# Mutations in an antibody Fv directed at a DUF1922 domain-containing protein

Target, a DUF1922 domain-containing protein from Thermoprotei: MLVSARYRCVVCGRVFPKGQGIVLSYGDLTLSFHSSRCASRFFKSLVERVPREELKGYVKKIMEEYEEALSQREKARAKKI

Starting Fv, with heavy (HC) and light (LC) chains each numbered sequentially: VH: DVQLKQSGPGLVQPSQSLSITCTVSGFSLTSYAVHWVRQSPGKGLEWLGVILPGGLIIYNAAFISRLTISKDNSKSQVFFKMNSLQANDTGIYYCGRSEGLGGMDYWGQGTSVTVSS VL: DIQMTQTTSSLSASLGDRVTISCRASQDGGVGANWYQQKPDGTVKLLIYYVAKLQSGVPSRFSGSGSGTDYSLTISNLEQEDIATYFCQQNDPFSVTFGGGTKLEIK

Structure prediction before any mutation:
């Protein structure tokens, strides 16, 4: 099928059709993952290669956002019973 | 004064391409993500994709074969191009910004698109 | 993808009423639902994010709540300007989905 794209997972090599999996674009790079597990493995490998000082600020900011989100959800659940 | 202003054609022939430019002001494209969303009577609000501050693009998997999102940080412009439009692509197309895990806090005015036959 | 369901497509209420709009997700996206207001002219505003966090500049008569995959938006003192359609929305790690909307009309 000429109009139907197929992707190959960059982690495990499994081929999958468009509309499935996870496909990301960054410049001329295409990152395709057939599953969330493969995406997690890729991003773990990426994080392992970046010097701590380049990540530190982003890690803290992300943690703070999730802490706020969790706090808001806890307050929202207090009305439950 | 955060603003997203959209341009592009409102009437499109079948099988043609739609191009919309979202010009932003009051913020940097290196700090905020920009999403594309369309609204149609039959399908409501439908997310099409996002370009992140660092340049990573995430597409709705259903549209990736015919949709291209790009940006020029120095011109404060985000570009949307969708190919091979059909009648069911008729709707209002929006750009909108977000930060981190948050929602889309500012939206463009919308571009009304009609795919005539 | 997470599916967001707003079973009530239209709702009528009187000025001053307390109105609750419901939204159910097929699964939890992690940070919960956001809520948007779309005015009749097409203008869209974020009202609530992280389930219950009020966006800056939004009147305090708006509030959000949720438990599990069930989310609600409440307007405690309905005003004429609240005529709009209300959408819930959730992020999945690589996608975004919206509810079908609830149109609020004032009698």

All structures and effects described here were predicted by computation, with outcomes judged at the modelled interface, and none was measured.

## Variant 1: HC Leu101Tyr

Checked in silico, HC Leu101Tyr looked like a large downgrade from the starting design. The original leucine, in CDR-H3, lay against Glu65 and Tyr66 of a target helix. With tyrosine, the Fv could not be placed reliably, so no new contacts could be assigned. The larger, polar-tipped ring may have been harder to accommodate. Leucine was retained.

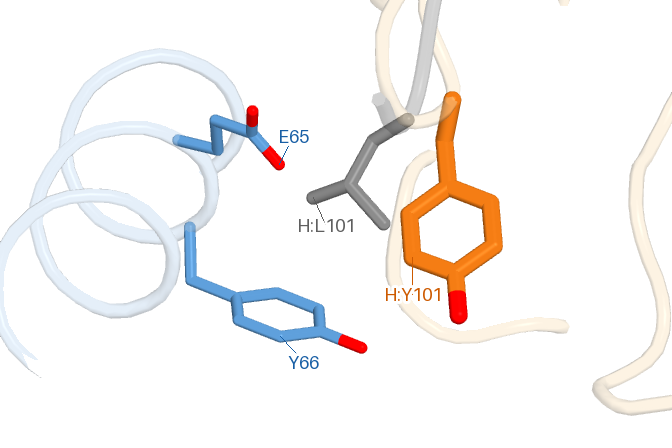
HC Leu101Tyr beside target Glu65 and Tyr66, with the old side chain in gray, the new one in orange and target residues in blue. In every panel, a dashed line is a polar contact in that particular model; the discussion ignores those that don't recur across predictions.

## Variant 2: HC Ile57Arg and LC Val51Ile

Binding with HC Ile57Arg and LC Val51Ile was predicted to worsen sharply. HC Ile57, in CDR-H2, had rested on the target strand at Ser25 and shared a backbone hydrogen bond with it. LC Val51, in CDR-L2, had contacted helical Arg73 and Ala76. The variant had no dependable binding geometry, and the added charge could not be separated from the added bulk as a cause. Both mutations were dropped.

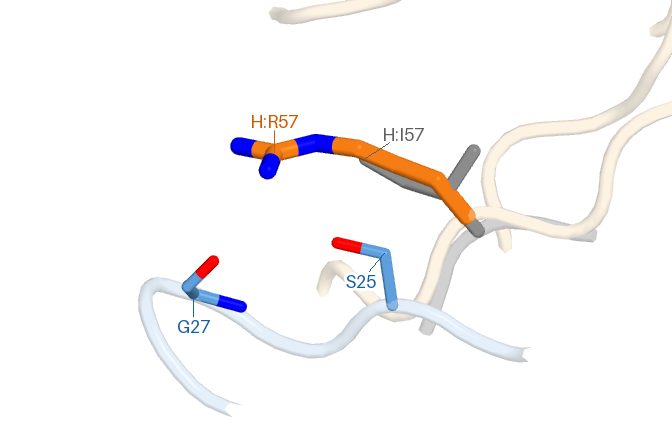
HC Ile57Arg near target Ser25 and Gly27, with the variant overlaid on the earlier design's pose.

## Variant 3: LC Asp92Gly

In silico, the affinity of the LC Asp92Gly variant improved over the starting design. Neither residue at this CDR-L3 position made a persistent target contact, so the gain had no direct explanation. Removing a charge or freeing the backbone may have helped the loop present nearby LC Phe94. The variant became the best design so far.

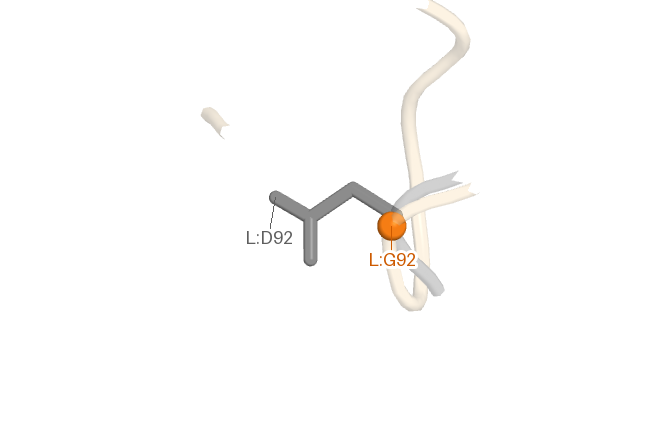
LC Asp92Gly, with no target residue near enough to be drawn.

## Variant 4: LC Val51Ala and LC Phe94Tyr

The predicted affinity of the variant with LC Val51Ala and LC Phe94Tyr, set against the best design so far, came out about even. LC Phe94 had engaged a hydrophobic patch of target Ile22, Leu24, Ala39 and Phe43, of which tyrosine kept only Ile22 and Leu24. LC Ala51 gave up valine's contact with Arg73 and merely grazed Ala76. A backbone hydrogen bond from LC Gly68 to Arg73 disappeared, while one between LC Lys53 and Gln72 formed. The pair was not kept.

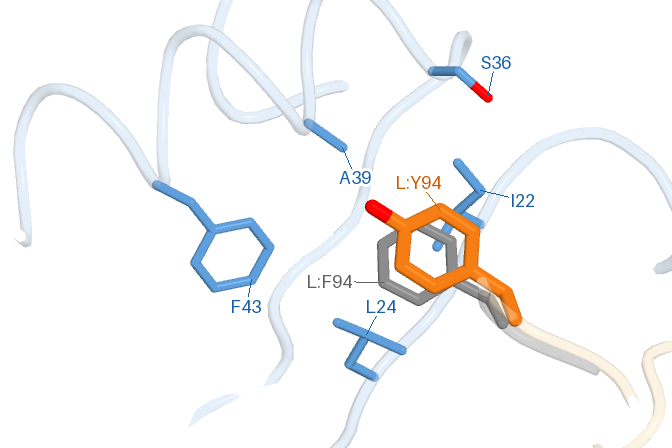
LC Phe94Tyr with target Ile22, Leu24, Ser36, Ala39 and Phe43.

## Variant 5: HC Gly54Ser, HC Gly55Glu and LC Val51Ala

Checked in silico, the combination of HC Gly54Ser, HC Gly55Glu and LC Val51Ala looked like an upgrade. Like the glycines they replaced in CDR-H2, HC Ser54 only brushed target Tyr26, and HC Glu55 only brushed Ser25 and Tyr26. LC Ala51 again traded contact with Arg73 for a faint touch on Ala76, and the LC Gly68 bond to Arg73 was lost. These contacts did not explain the gain, and no single mutation could be credited. All three were carried forward.

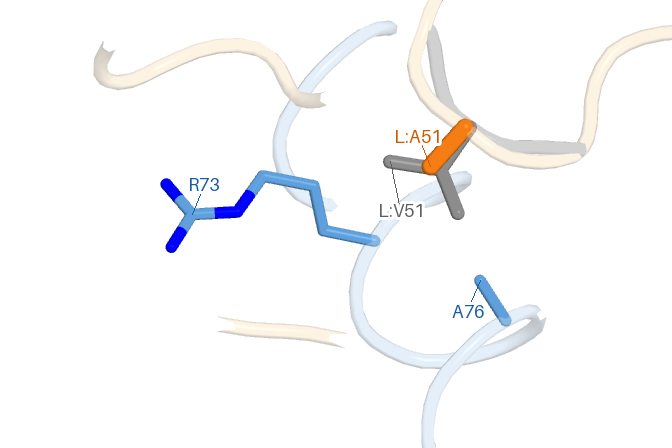
LC Val51Ala beside target Arg73 and Ala76.

## Variant 6: LC Phe94Tyr

Binding with LC Phe94Tyr alone was predicted to worsen greatly. Phenylalanine had contacted target Ile22, Leu24, Ala39 and Phe43, whereas the tyrosine variant could not be positioned with confidence. A hydroxyl is costly to bury among nonpolar groups, but tyrosine had been tolerated in variant 4, so any such penalty appeared to depend on the surrounding sequence. Phenylalanine stayed.

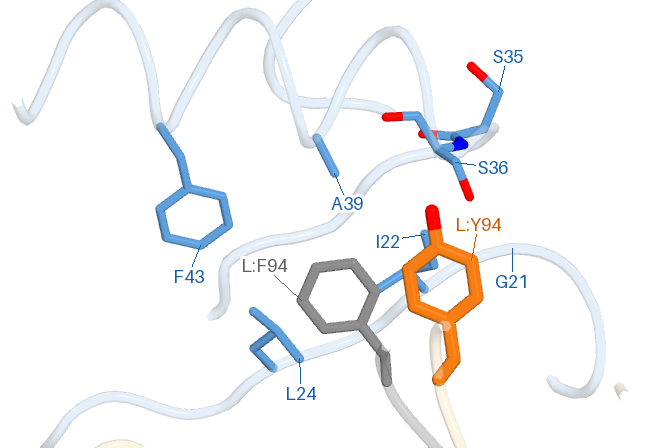
LC Phe94Tyr overlaid on the earlier design's pose, with target residues including Ile22, Leu24, Ala39 and Phe43.

## Variant 7: HC Tyr32Ser and HC Leu52Ala

In silico, the affinity of the variant with HC Tyr32Ser and HC Leu52Ala improved over the best design so far. Neither position, in CDR-H1 and CDR-H2 respectively, touched the target consistently before or after mutation. The only change in contact was that LC Phe94 no longer reached target Phe43. The benefit was therefore presumably indirect, perhaps because smaller side chains let the loops settle differently. Both mutations were kept.

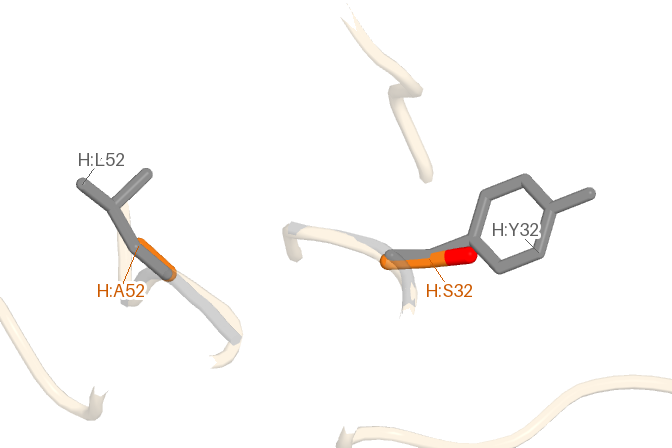
HC Tyr32Ser and HC Leu52Ala, with no target residue within drawing range.

## Variant 8: HC Glu55Tyr, HC Leu101Phe and LC Tyr50Gly

The predicted affinity of the variant with HC Glu55Tyr, HC Leu101Phe and LC Tyr50Gly came out far behind the best design so far. HC Glu55 had only skimmed target Ser25, Tyr26 and Gly27. HC Leu101, however, had covered Glu65 and Tyr66, and LC Tyr50 had lain across Glu68, Ala69 and Gln72. No reliable complex emerged. Removing one ring from the helix while introducing another nearby plausibly spoiled the fit, although the effects were not isolated. The set was discarded.

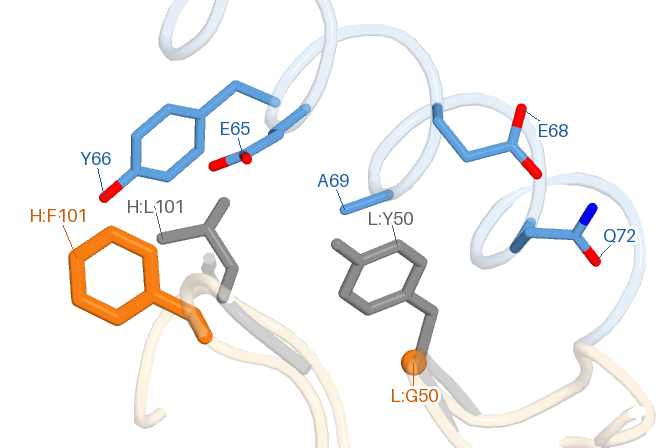
HC Leu101Phe and LC Tyr50Gly overlaid on the earlier design's pose, with target Glu65, Tyr66, Glu68, Ala69 and Gln72.

## Variant 9: HC Leu56Gln

Checked in silico, HC Leu56Gln looked like a severe downgrade. This CDR-H2 leucine had nestled against Leu24 and Tyr26 on the target strand, and the glutamine variant had no well-defined placement. Because glutamine is similar in size but polar, the result suggested that this surface favored leucine's nonpolar character and branched shape. Leucine was retained.

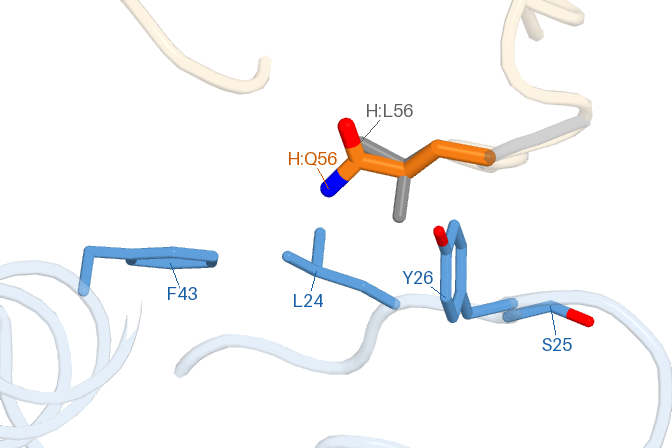
HC Leu56Gln overlaid on the earlier design's pose, with target Leu24, Ser25, Tyr26 and Phe43.

## Variant 10: HC Leu56Tyr and LC Phe94Ile

Binding with HC Leu56Tyr and LC Phe94Ile was predicted to worsen markedly. The original residues had converged on target Leu24, with HC Leu56 also touching Tyr26 and LC Phe94 also touching Ile22. The variant's orientation on the target was uncertain. Both replacements offered hydrophobic surface, so shape probably mattered too, though either could have caused the loss. Neither was adopted.

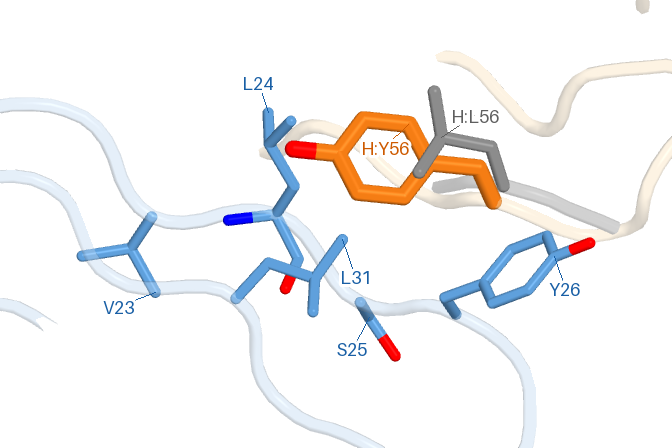
HC Leu56Tyr overlaid on the earlier design's pose, with target Val23, Leu24, Ser25, Tyr26 and Leu31.

## Variant 11: HC Ser54Tyr, HC Leu101Tyr and LC Tyr50Trp

In silico, the affinity of the variant with HC Ser54Tyr, HC Leu101Tyr and LC Tyr50Trp declined relative to the best design so far. HC Tyr101 preserved leucine's contacts with target Glu65 and Tyr66 and added a backbone hydrogen bond with Glu65. LC Trp50 kept Glu68, Ala69 and Gln72 and also reached Glu65, while HC Tyr54, like serine, scarcely met Tyr26.

Elsewhere, HC Glu55 gained a backbone bond with Gly27 and LC Phe94 regained Phe43, but LC Ser65 lost Lys79. Tyrosine could thus fit at HC 101 in this setting, yet the added contacts brought no predicted benefit. The mutations were not kept.

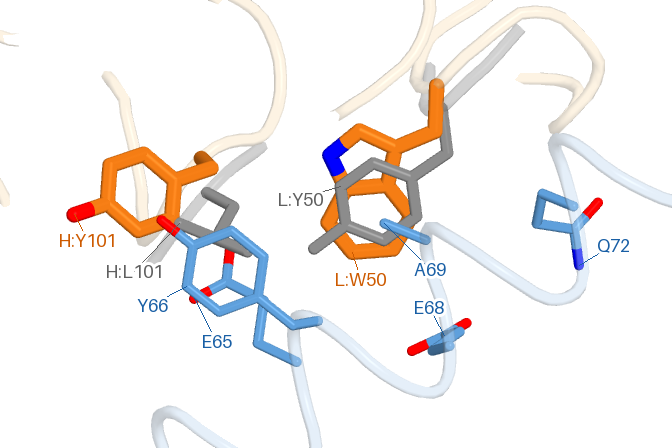
LC Tyr50Trp and HC Leu101Tyr with target Glu65, Tyr66, Glu68, Ala69 and Gln72.

## Variant 12: HC Ser54Ile and HC Tyr59Thr

The predicted affinity of the variant with HC Ser54Ile and HC Tyr59Thr, set against the best design so far, came out far behind. HC Ile54 made firmer contact with target Tyr26 than serine had, whereas HC Thr59 lost tyrosine's marginal contact with Ser25. These small changes did not account for so large a drop. Two new β-branched residues may have disturbed CDR-H2, and both were set aside.

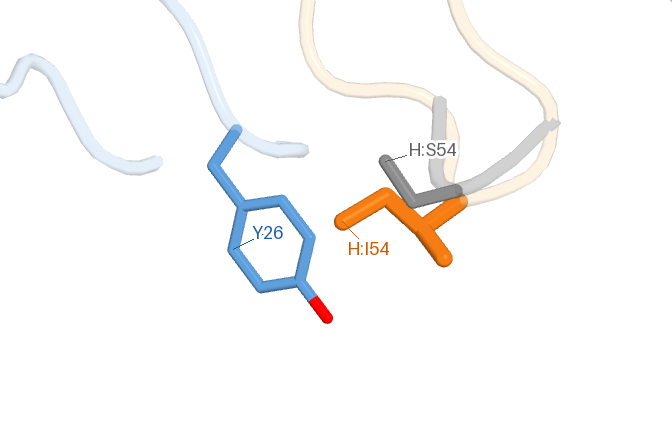
HC Ser54Ile beside target Tyr26.

## Variant 13: LC Gly30Gln and LC Ala33Pro

Checked in silico, the pairing of LC Gly30Gln and LC Ala33Pro looked like an upgrade. LC Gln30 preserved glycine's backbone hydrogen bond to target Arg73, and position 33 remained out of steady contact. HC Ser65 no longer rested on Lys18. With no contact gained, one possible explanation was a stiffer CDR-L1, since both mutations restrict backbone freedom. The variant became the best design so far.

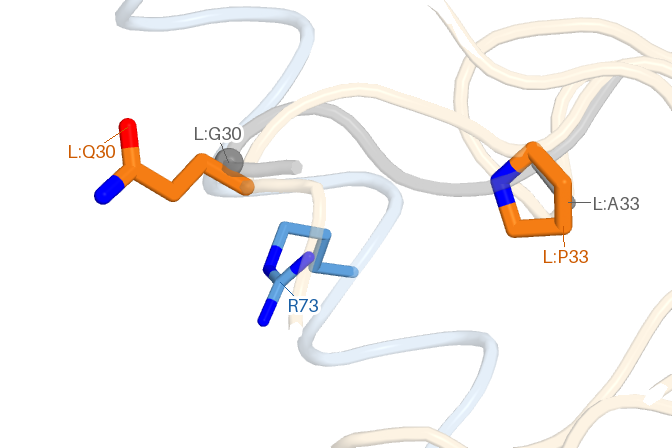
LC Gly30Gln and LC Ala33Pro near target Arg73.

## Variant 14: HC Glu55Arg, HC Leu56Phe and LC Phe94His

Binding with HC Glu55Arg, HC Leu56Phe and LC Phe94His was predicted to worsen steeply. The mutations reversed a peripheral charge near target Ser25, Tyr26 and Gly27, enlarged the residue on Leu24 and Tyr26, and introduced a polar ring where phenylalanine had met Ile22 and Leu24. No trustworthy arrangement was obtained. Disruption around Leu24 was a plausible cause, as in variant 10, and none of the three was kept.

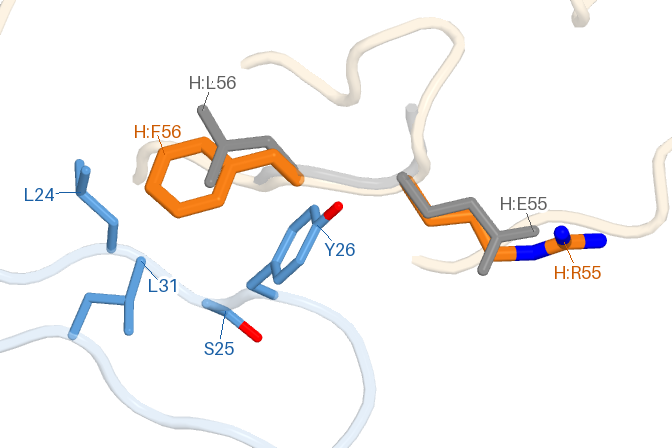
HC Leu56Phe and HC Glu55Arg overlaid on the earlier design's pose, with target Leu24, Ser25, Tyr26 and Leu31.

## Variant 15: LC Gln30Tyr, LC Ala52Tyr and LC Phe94Glu

In silico, the affinity of the variant with LC Gln30Tyr, LC Ala52Tyr and LC Phe94Glu fell far below that of the best design so far. LC Tyr30 kept the backbone bond to target Arg73. LC Tyr52 touched Gln72, Arg73 and Ala76, where alanine had touched Lys75 and Ala76. LC Glu94 retained Ile22 but lost Leu24.

HC Ser65 gained a hydrogen bond to Lys18, but the light chain lost the Ser65 contact with Lys79 and backbone bonds from Lys53 to Gln72 and Gly66 to Ala76. A charge on the hydrophobic patch and bulk against the helix may both have contributed. The set was dropped.

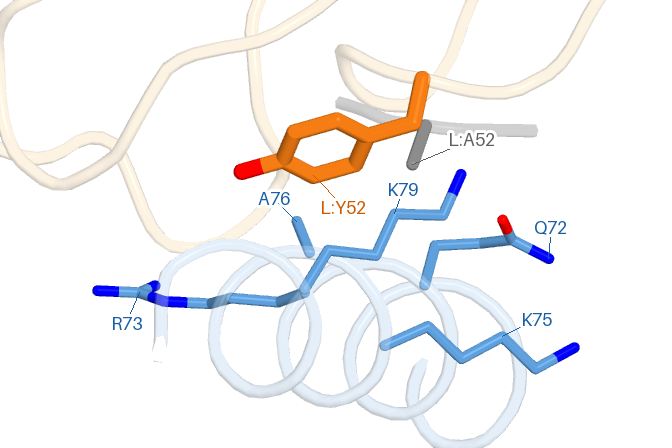
LC Ala52Tyr with target Gln72, Arg73, Lys75, Ala76 and Lys79.

## Variant 16: HC Ile57Thr, HC Leu101Lys and LC Ala52Gln

The predicted affinity of the variant with HC Ile57Thr, HC Leu101Lys and LC Ala52Gln came out far behind the best design so far. HC Thr57 maintained the backbone bond with target Ser25, but HC Lys101 lost leucine's hold on Glu65 and Tyr66 and formed no salt bridge. LC Gln52 kept Lys75 and Ala76 and added hydrogen bonds to Gln72 and Lys79. LC Gly29 gained a backbone bond to Arg73, while LC Lys53 lost its own to Gln72. The new polar contacts may have been poor compensation for the lost nonpolar packing. None of the mutations was retained.

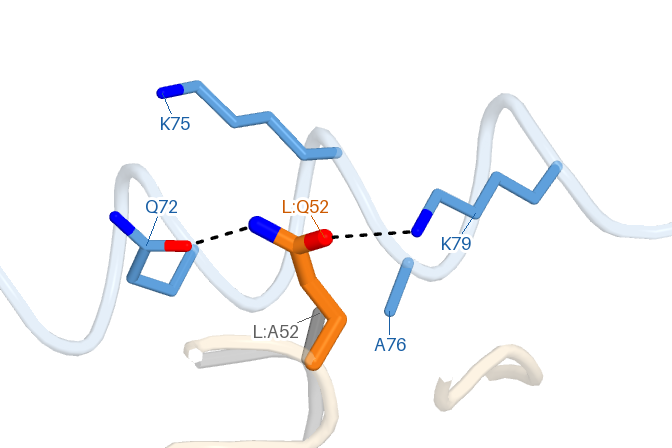
LC Ala52Gln with target Gln72, Lys75, Ala76 and Lys79.

## Variant 17: LC Phe94Tyr

Checked in silico on the updated background, LC Phe94Tyr looked like a large downgrade. Phenylalanine had sat on target Ile22 and Leu24, and adding the hydroxyl again left the binding mode unresolved. Tyrosine had therefore been tolerated only in variant 4, for reasons the contacts did not reveal. Phenylalanine was kept.

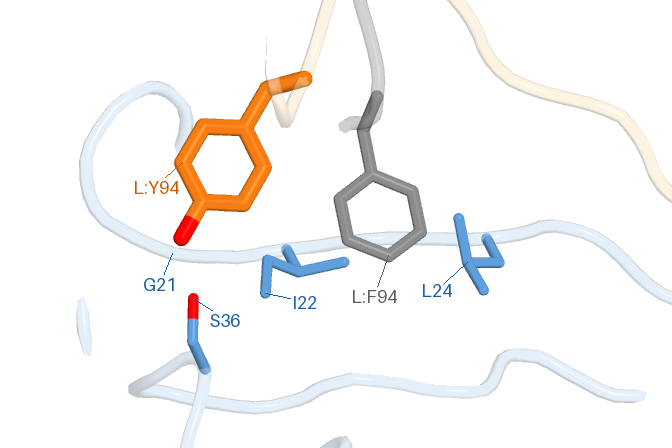
LC Phe94Tyr overlaid on the earlier design's pose, with target Gly21, Ile22, Leu24 and Ser36.

## Final design and the preferences of the target

Variant 13 was the best design overall, with a confidently modelled interface and predicted binding far better than at the start. It carried HC Tyr32Ser, Leu52Ala, Gly54Ser and Gly55Glu, together with LC Gly30Gln, Ala33Pro, Val51Ala and Asp92Gly.

Final sequence: VH: DVQLKQSGPGLVQPSQSLSITCTVSGFSLTSSAVHWVRQSPGKGLEWLGVIAPSELIIYNAAFISRLTISKDNSKSQVFFKMNSLQANDTGIYYCGRSEGLGGMDYWGQGTSVTVSS VL: DIQMTQTTSSLSASLGDRVTISCRASQDGQVGPNWYQQKPDGTVKLLIYYAAKLQSGVPSRFSGSGSGTDYSLTISNLEQEDIATYFCQQNGPFSVTFGGGTKLEIK

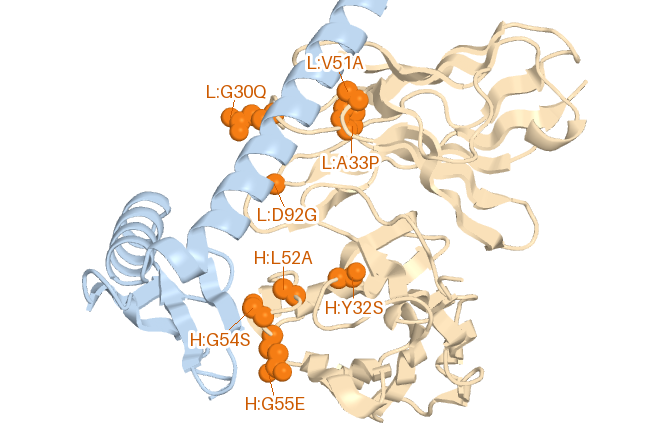
The final complex, with the target in pale blue, the binder in pale orange and side chains that differ from the start as orange spheres.

On the target strand, the predictions favored closely fitting nonpolar side chains: leucine at HC 56 against Leu24 and Tyr26, and phenylalanine at LC 94 against Ile22 and Leu24. HC Ile58 added to the cover of Leu24, HC Ile64 contacted Lys18 and Val23, and HC Ile57 paired with the Ser25 backbone.

On the helix, they favored leucine at HC 101 against Glu65 and Tyr66, tyrosine at LC 50 across Glu68, Ala69 and Gln72, and small residues at LC 51 and 52, although the light-chain preferences rested on combined mutations. LC Val31 covered Tyr66 and Ala69, and salt bridges joined LC Asp28 to Arg73 and LC Lys53 to Glu68. LC framework residues Ser65, Gly66 and Ser67 extended the interface to Ala76, Arg77, Lys79 and Lys80.

The predictions argued against polar, charged or larger replacements at HC 56, HC 101 and LC 94, and against adding bulk simply to gain contacts. They favored leaving these hydrophobic anchors intact and adjusting the loop residues around them, where every retained mutation lay.